# Side-chain changes in a minibinder against a Streptomyces RICIN domain

A tryptophan, set among tyrosines and phenylalanines on the target's strands, marked the binding site on this RICIN domain-containing protein from an unclassified Streptomyces. Binding was never measured; every structure and outcome here was a computational prediction.

Target sequence: MSGADVYAYALKNQNTNRCIDDSYGDGLHGVGCNGNAHQKFDFYHQSGDIWALRNQSTGRCIDDSYGDGLHGVGCNGNAHQQWEISYFSDGTSMFRNLSTNRCMDDSYGDGLHAVDCRYNNYQSFYFQ

Starting minibinder, 64 residues: MTKKEKEKAKEILAEKLAAMEKAGKKVPSEAQMKLILHAALSAKGLSNISEENMERLIEFLKSQ

Folding the sequences together gives this model.
């Protein structure tokens, strides 16, 4: 892992204003933004607009699969942990999983999860 | 980075954001610019740019 290629950001949801957080106690979830390492992800470039995202506190990668849903798990380089970033002109971005074709989504009703990509505020995140 | 490389980075950034931009005067975030430029430079074998040099490139592009 090269320090020169590592970018570290929290991801704040445009709809809920919550940040993506990973901890061994609570797993990968949306919660009030606090600036702590549980809410910071290292971005590792793969190819094109594809990135892997590793939590600075847990060392786990954001993963989506139909079997386990959106969650944090040991980094393995597989397509389940590869995210295509689409950049929006309002400063937010959408994250699509290369294996499931689903997007990260946060809402108060359903929490942080992966669903069909819909290009809406629920699936739009600010980098912090 | 050379002047030519800086101008190419500007073109790449504008092209990427134009595909997603609607009418308006929105400014891309610094994080978006860094990620876009890193990916584009990687495709040209230039992904070893340091974080400091990336920040300087971003400042140059903001001044245009």
């Amino acid at each position: 892992m090269s320090g020169a290629d590592v970018y570290a950001y929290a991801l704040k949801n445009q709809n809920t204003n919550r940040c993506i957080d990973d901890s061994y106690g609570d797993g990968l979830h949306g919660v009030g933004c606090n600036g702590n390492a549980h809410q910071k992800f290292d971005f590792y470039h793969q190819s094109g607009d594809i990135w892997a995202l590793r939590n600075q506190s847990t060392g786990r990668c954001i993963d989506d699969s139909y079997g386990d849903g959106l969650h944090g798990v040991g980094c393995n380089g597989n397509a389940h942990q590869q995210w295509e970033i689409s950049y929006f002109s309002d400063g937010t971005s959408m994250f699509r999983n290369l294996s499931t074709n689903r997007c990260m989504d946060d809402s108060y009703g359903d929490g942080l999860h992966a669903v069909d990509c819909r290009y809406n505020n629920y699936q739009s995140f600010y980098f912090q | 980075m050379t002047k030519k490389e800086k101008e190419k980075a500007k073109e790449i950034l504008a092209e990427k954001l134009a595909a997603m931009e609607k009418a308006g005067k929105k400014v891309p975030s610094e994080a978006q610019m860094k990620l876009i430029l890193h990916a584009a430079l990687s495709a040209k074998g230039l992904s070893n740019i340091s974080e400091e040099n990336m920040e300087r490139l971003i400042e140059f592009l903001k001044s245009q």

The binder's helix 2 made most of the starting contacts. Its Leu35 lay against target Tyr7, Phe43, Trp51, Tyr87 and Phe127, while its His38 hydrogen-bonded to target Tyr7. Each design was made from the best design so far and compared with it.

## Design 1: Glu21Tyr, Ala39Ile and Ile49Ala

Glu21Tyr in helix 1, Ala39Ile in helix 2 and Ile49Ala in a loop together ranked worse than the start. Binder Ala39 had rested on target His45, Glu21 had grazed target Ser89, and Ile49 had no lasting target contact. Isoleucine may have crowded His45, but no reliable pose emerged and no change was isolated.

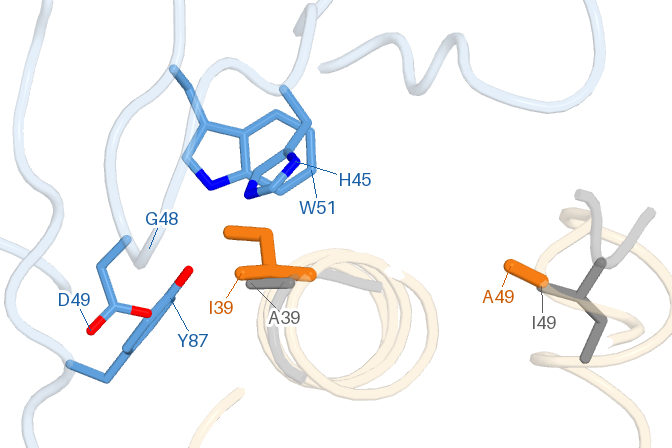
Ala39Ile and Ile49Ala laid onto the earlier pose near target His45, Asp49 and Trp51, with old side chains gray, new ones orange and target residues blue. Here and below, any dashes link polar atoms that lie close in one sampled model; some don't hold up in repeat predictions, and the text doesn't count them.

## Design 2: Met20Leu and Ala39Tyr

Predicted affinity was lower with Met20Leu and Ala39Tyr. Binder Met20, in helix 1, had leaned on target Tyr87 and Phe88. The variant could not be placed with confidence. Bulk beside target His45 was again a possible cause, though Met20Leu could have contributed.

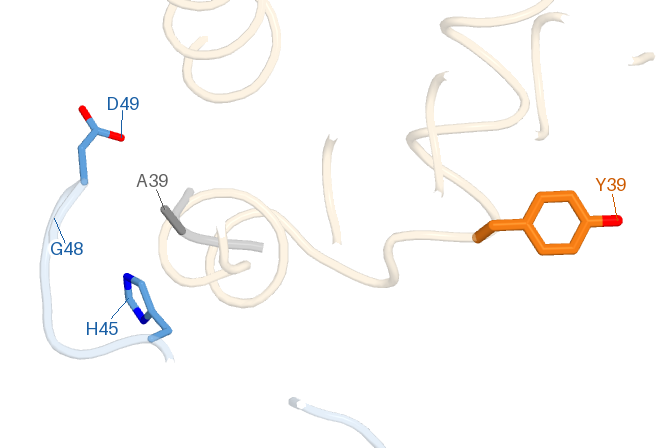
Ala39Tyr overlaid on the earlier pose beside target His45, Gly48 and Asp49.

## Design 3: Leu35Tyr

Leu35Tyr alone was predicted to impair binding severely. Leucine had nestled within the target's aromatic cluster, whereas tyrosine gave no dependable pose. A larger, rigid ring with a polar tip probably did not fit that hydrophobic pocket.

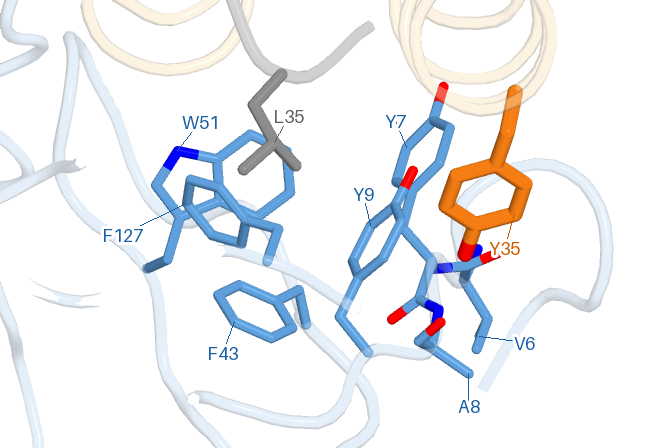
Leu35Tyr superimposed on the earlier pose among target Tyr7, Phe43, Trp51 and Phe127.

## Design 4: Met20Phe and Lys34Thr

Met20Phe with Lys34Thr ranked about the same, so the start remained the best design so far. Binder Phe20 lost methionine's contacts, and position 34 in helix 2 traded target Tyr7 for Val6. The pose shifted, and binder His38 hydrogen-bonded to target Asp5 instead of Tyr7. Gains and losses may have cancelled.

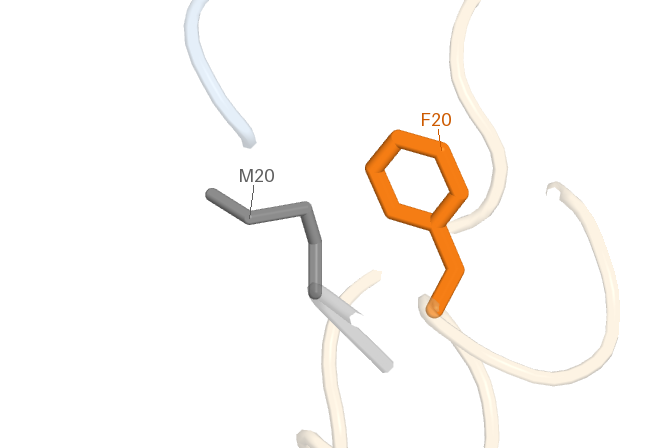
Met20Phe, with the old binder laid onto the new pose and no target residue near enough to draw.

## Design 5: Gln32Ser

Gln32Ser, in helix 2, ranked better and was carried forward. Glutamine had touched target Tyr87, Gly91 and Phe127 and hydrogen-bonded to Ser93 and the backbone of Phe88 and Thr92. Serine kept only the Tyr87 contact. The binder shifted, with Lys34 and Leu35 leaving target Tyr7 for Val6 and Lys34 bonding to target Tyr9. A small side chain perhaps let the helix settle better, outweighing the lost hydrogen bonds.

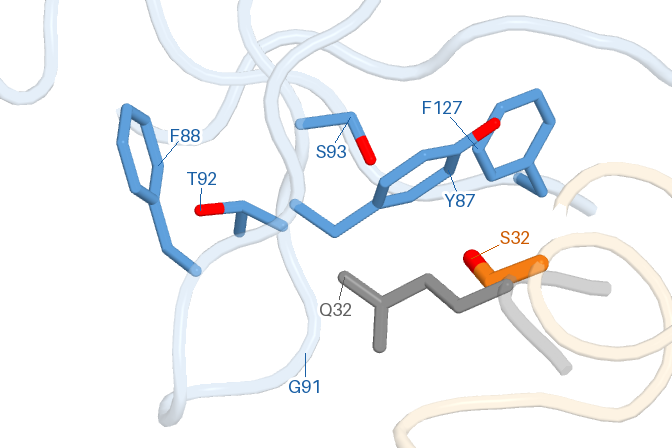
Gln32Ser near target Tyr87, Phe88, Ser93 and Phe127.

## Design 6: Pro28Asn and Met54Leu

With Pro28Asn and Met54Leu, predicted affinity was much higher, and both were kept. Neither original residue had engaged the target steadily. Now Asn28, in the loop before helix 2, brushed target Ser89 and Gly91, and Leu54 in helix 3 lay against target Tyr7.

Binder Leu35 and His38 regained their packing and hydrogen bond, respectively, with Tyr7, and binder Ser29 met target Gly91. Leu54 plausibly helped enclose the tyrosine ring, but the credit belonged to the pair.

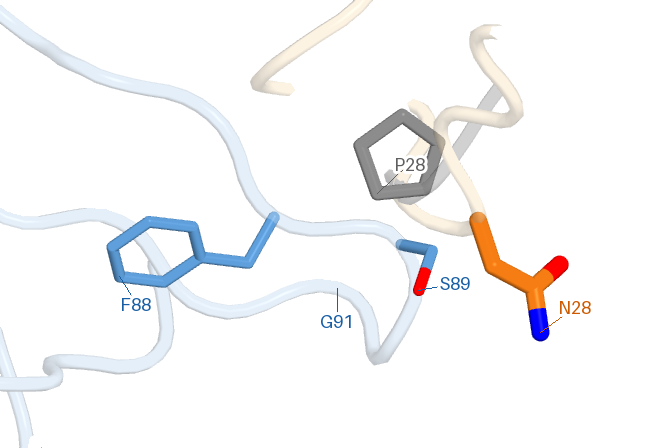
Pro28Asn beside target Phe88, Ser89 and Gly91.

## Design 7: Leu35Val and His38Leu

The combination of Leu35Val and His38Leu ranked far worse. Binder His38 had contacted target His45 and Trp51 as well as Tyr7, and no credible pose survived the changes. Valine reaches less far than leucine, and a leucine side chain cannot hydrogen-bond, so either change could have undermined the interface.

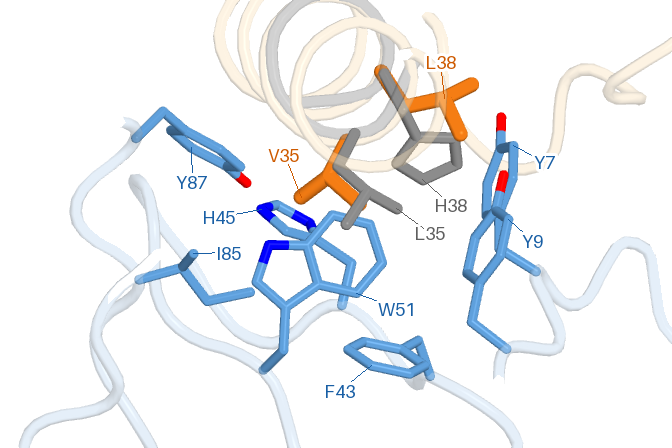
Leu35Val and His38Leu laid onto the earlier pose near target Tyr7, His45, Trp51 and Tyr87.

## Design 8: Ile36Thr

Ile36Thr lowered predicted affinity sharply. This helix 2 isoleucine had pressed against target Tyr87, which threonine scarcely reached. Binder Ser42 also lost its hydrogen bond to target His45, and new loop contacts with target Ser89 did not compensate. The Tyr87 ring seemed to need more hydrophobic surface than threonine offered.

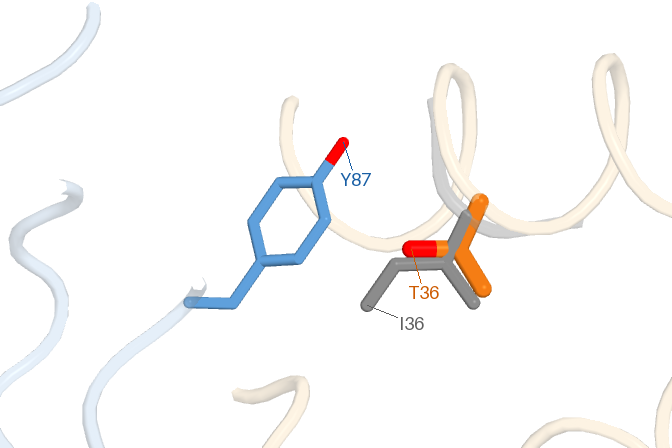
Ile36Thr next to target Tyr87.

## Design 9: Glu51Ala

Glu51Ala, in the binder's helix 3, left predicted affinity essentially unchanged and was not kept. Alanine retained glutamate's contact with target Tyr7 and added a backbone-to-backbone hydrogen bond with target Asp5. The glutamate's carboxylate therefore appeared dispensable.

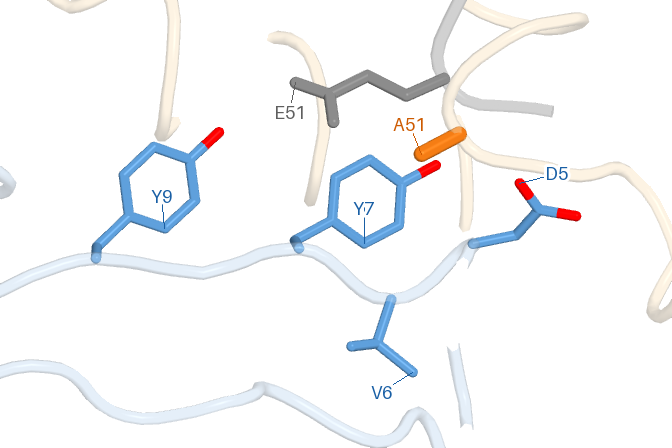
Glu51Ala near target Asp5, Val6, Tyr7 and Tyr9.

## Design 10: Ala31Arg

A far worse ranking followed Ala31Arg. The alanine's methyl group, on helix 2, had tucked against target Tyr9 and Phe127. Arginine yielded no trustworthy pose, probably because a long, charged chain had no room against those rings.

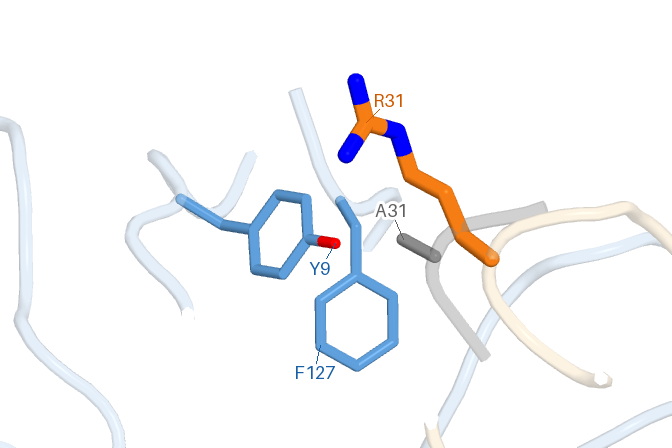
Ala31Arg overlaid on the earlier pose beside target Tyr9 and Phe127.

## Design 11: Lys34Ile, Glu51Met and Leu54Ile

Together, Lys34Ile, Glu51Met and Leu54Ile were predicted to impair binding greatly. All three original residues had touched target Tyr7, and the variant's placement was uncertain. The cause could not be isolated, but adding hydrophobic character around that ring was evidently not sufficient.

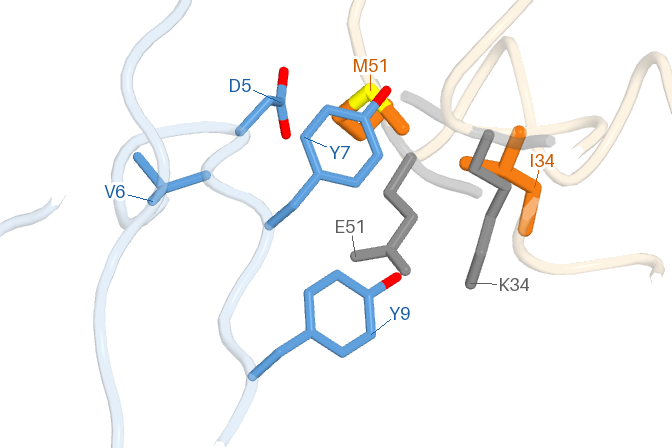
Glu51Met and Lys34Ile superimposed on the earlier pose near target Asp5, Val6, Tyr7 and Tyr9.

## Design 12: Glu51Pro

Glu51Pro was predicted to improve binding and gave the new best design so far. Where glutamate had met only target Tyr7, proline also lay against Asp5 and Val6, and binder Asn28 gained a hydrogen bond to the backbone of target Ser89. The compact, uncharged ring may have matched the target loop while stiffening the binder's backbone.

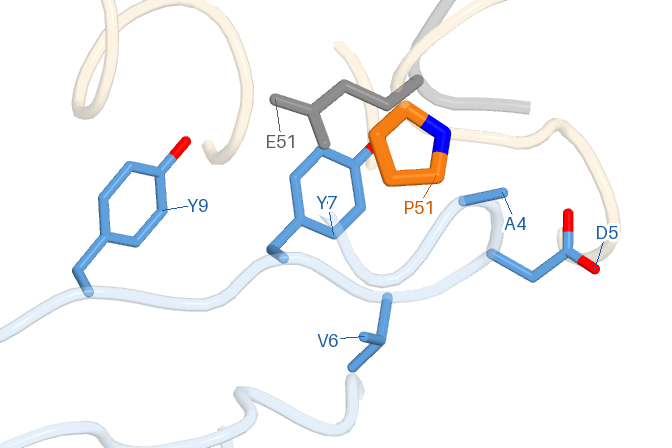
Glu51Pro alongside target Asp5, Val6 and Tyr7.

## Design 13: Ala31Ser and Leu54Val

Ala31Ser plus Leu54Val ranked much worse. Binder Ser31 still contacted target Tyr9 and Phe127, but Val54 hardly reached target Tyr7, and binder Ser42 lost its bond to target His45. A hydroxyl against aromatic rings, reduced cover for Tyr7, or both could have been responsible.

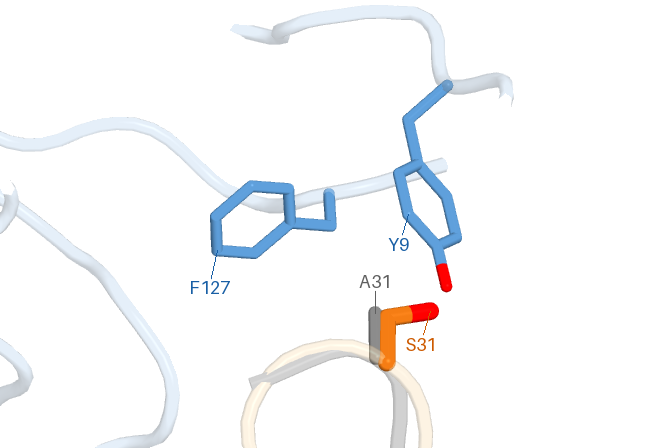
Ala31Ser beside target Tyr9 and Phe127.

## Design 14: Ser32Ala, Ser42Ala and Glu52Asp

Predicted affinity was higher with Ser32Ala, Ser42Ala and Glu52Asp, and all three were retained. Binder Ala32 kept target Tyr87 and added Phe127. However, Ala42 in helix 2 gave up the hydrogen bond to target His45, and Asp52 in helix 3 brought a like charge near target Asp5, where glutamate had made no steady contact. Better nonpolar packing may have outweighed those costs, though no change was tested alone.

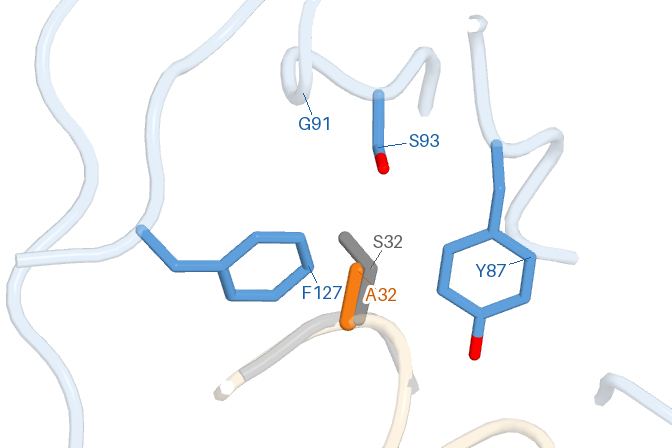
Ser32Ala near target Tyr87, Gly91, Ser93 and Phe127.

## Design 15: Leu35Lys, Ile36Thr and Ala39Gly

The design with Leu35Lys, Ile36Thr and Ala39Gly ranked far worse and lacked a convincing pose. Lysine would have put a charge into the target's aromatic pocket, and Ile36Thr had already fared badly alone. Binder Ala39 had only skimmed target His45, Gly48 and Asp49, but glycine could have loosened the helix.

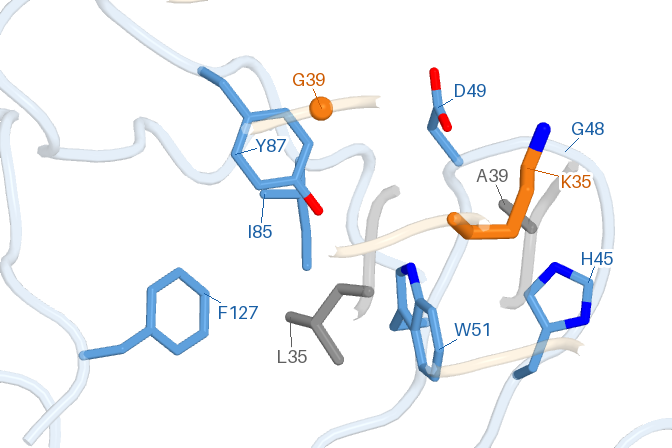
Leu35Lys and Ala39Gly with target His45, Trp51, Tyr87 and Phe127.

## Design 16: Lys26Arg

Lys26Arg made no appreciable difference to the ranking and was set aside. At this binder loop position, both side chains made only glancing contact with target Ser89. The result was consistent with a charge-preserving change at the edge of the interface.

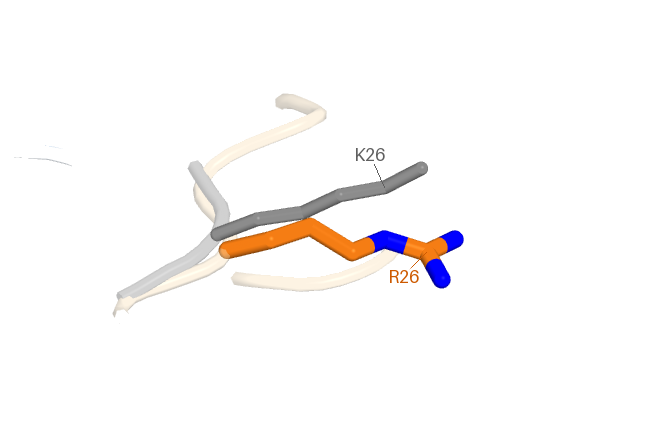
Lys26Arg, with no target residue close enough to draw.

## Design 17: Pro51Asp

Predicted affinity was much lower after Pro51Asp. Aspartate kept target Tyr7 but lost proline's contacts with target Asp5 and Val6, and the pose shifted. Losing the ring's fit probably mattered. A short acidic side chain may also have been repelled by Asp5, although the longer glutamate had been tolerated here.

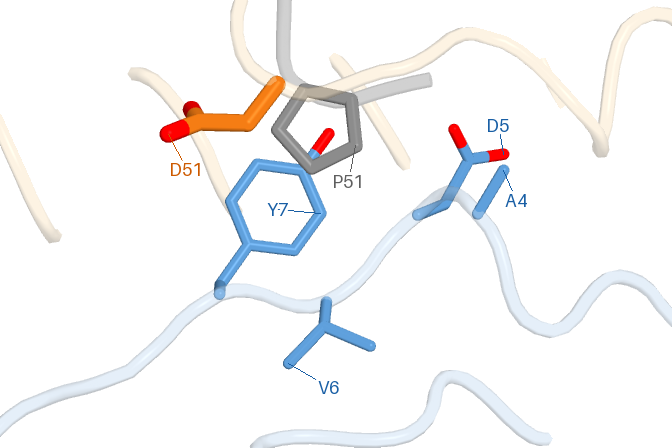
Pro51Asp near target Ala4, Asp5, Val6 and Tyr7.

## Design 18: Leu35Met and Ile36Met

Leu35Met with Ile36Met ranked worse. Binder Met35 kept all of leucine's partners and added target Tyr9, while Met36 stayed on target Tyr87. Binder Lys34 lost target Tyr7, but the contacts did not clearly explain the result. Flexible methionines may have been costlier to hold in place.

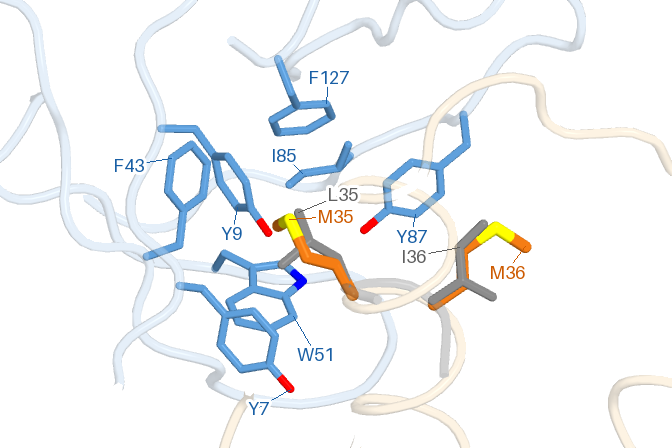
Leu35Met and Ile36Met among target Tyr7, Tyr9, Trp51, Tyr87 and Phe127.

## The resulting binder

Design 14 was the best overall, ranking far better than the start with a confidently predicted interface. It carried Pro28Asn, Gln32Ala, Ser42Ala, Glu51Pro, Glu52Asp and Met54Leu.

Final sequence: MTKKEKEKAKEILAEKLAAMEKAGKKVNSEAAMKLILHAALAAKGLSNISPDNLERLIEFLKSQ

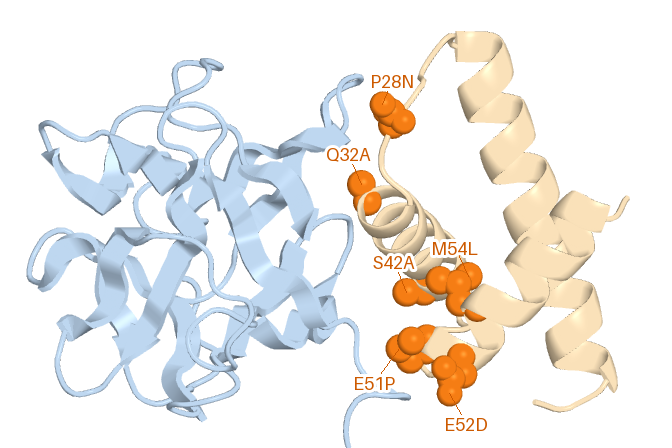
The whole final complex, with the target pale blue, the binder pale orange and side chains that differ from the start as orange spheres.

## What this target wanted from a binder

The predictions favored a closely fitted, mostly nonpolar face on helix 2. Binder Leu35 filled the aromatic pocket around target Trp51, Ile36 covered target Tyr87, and His38 supplied both a ring and a hydrogen bond for target Tyr7. Small side chains suited binder positions 31 and 32, with alanine at both in the best design.

On helix 3, they favored proline at binder position 51 against target Asp5, Val6 and Tyr7. Leucine at 54 against Tyr7 was also favored, though its gain came together with Asn28 in the binder's loop.

They disfavored tyrosine at binder position 35, arginine at 31, threonine at 36 and aspartate at 51. Bulky residues at 39, beta-branched ones at 54 and the other replacements tried at 35 also accompanied losses, but only in combinations. Overall, the predictions favored side chains that matched the shape of the aromatic surface over those that simply added contacts or hydrogen bonds.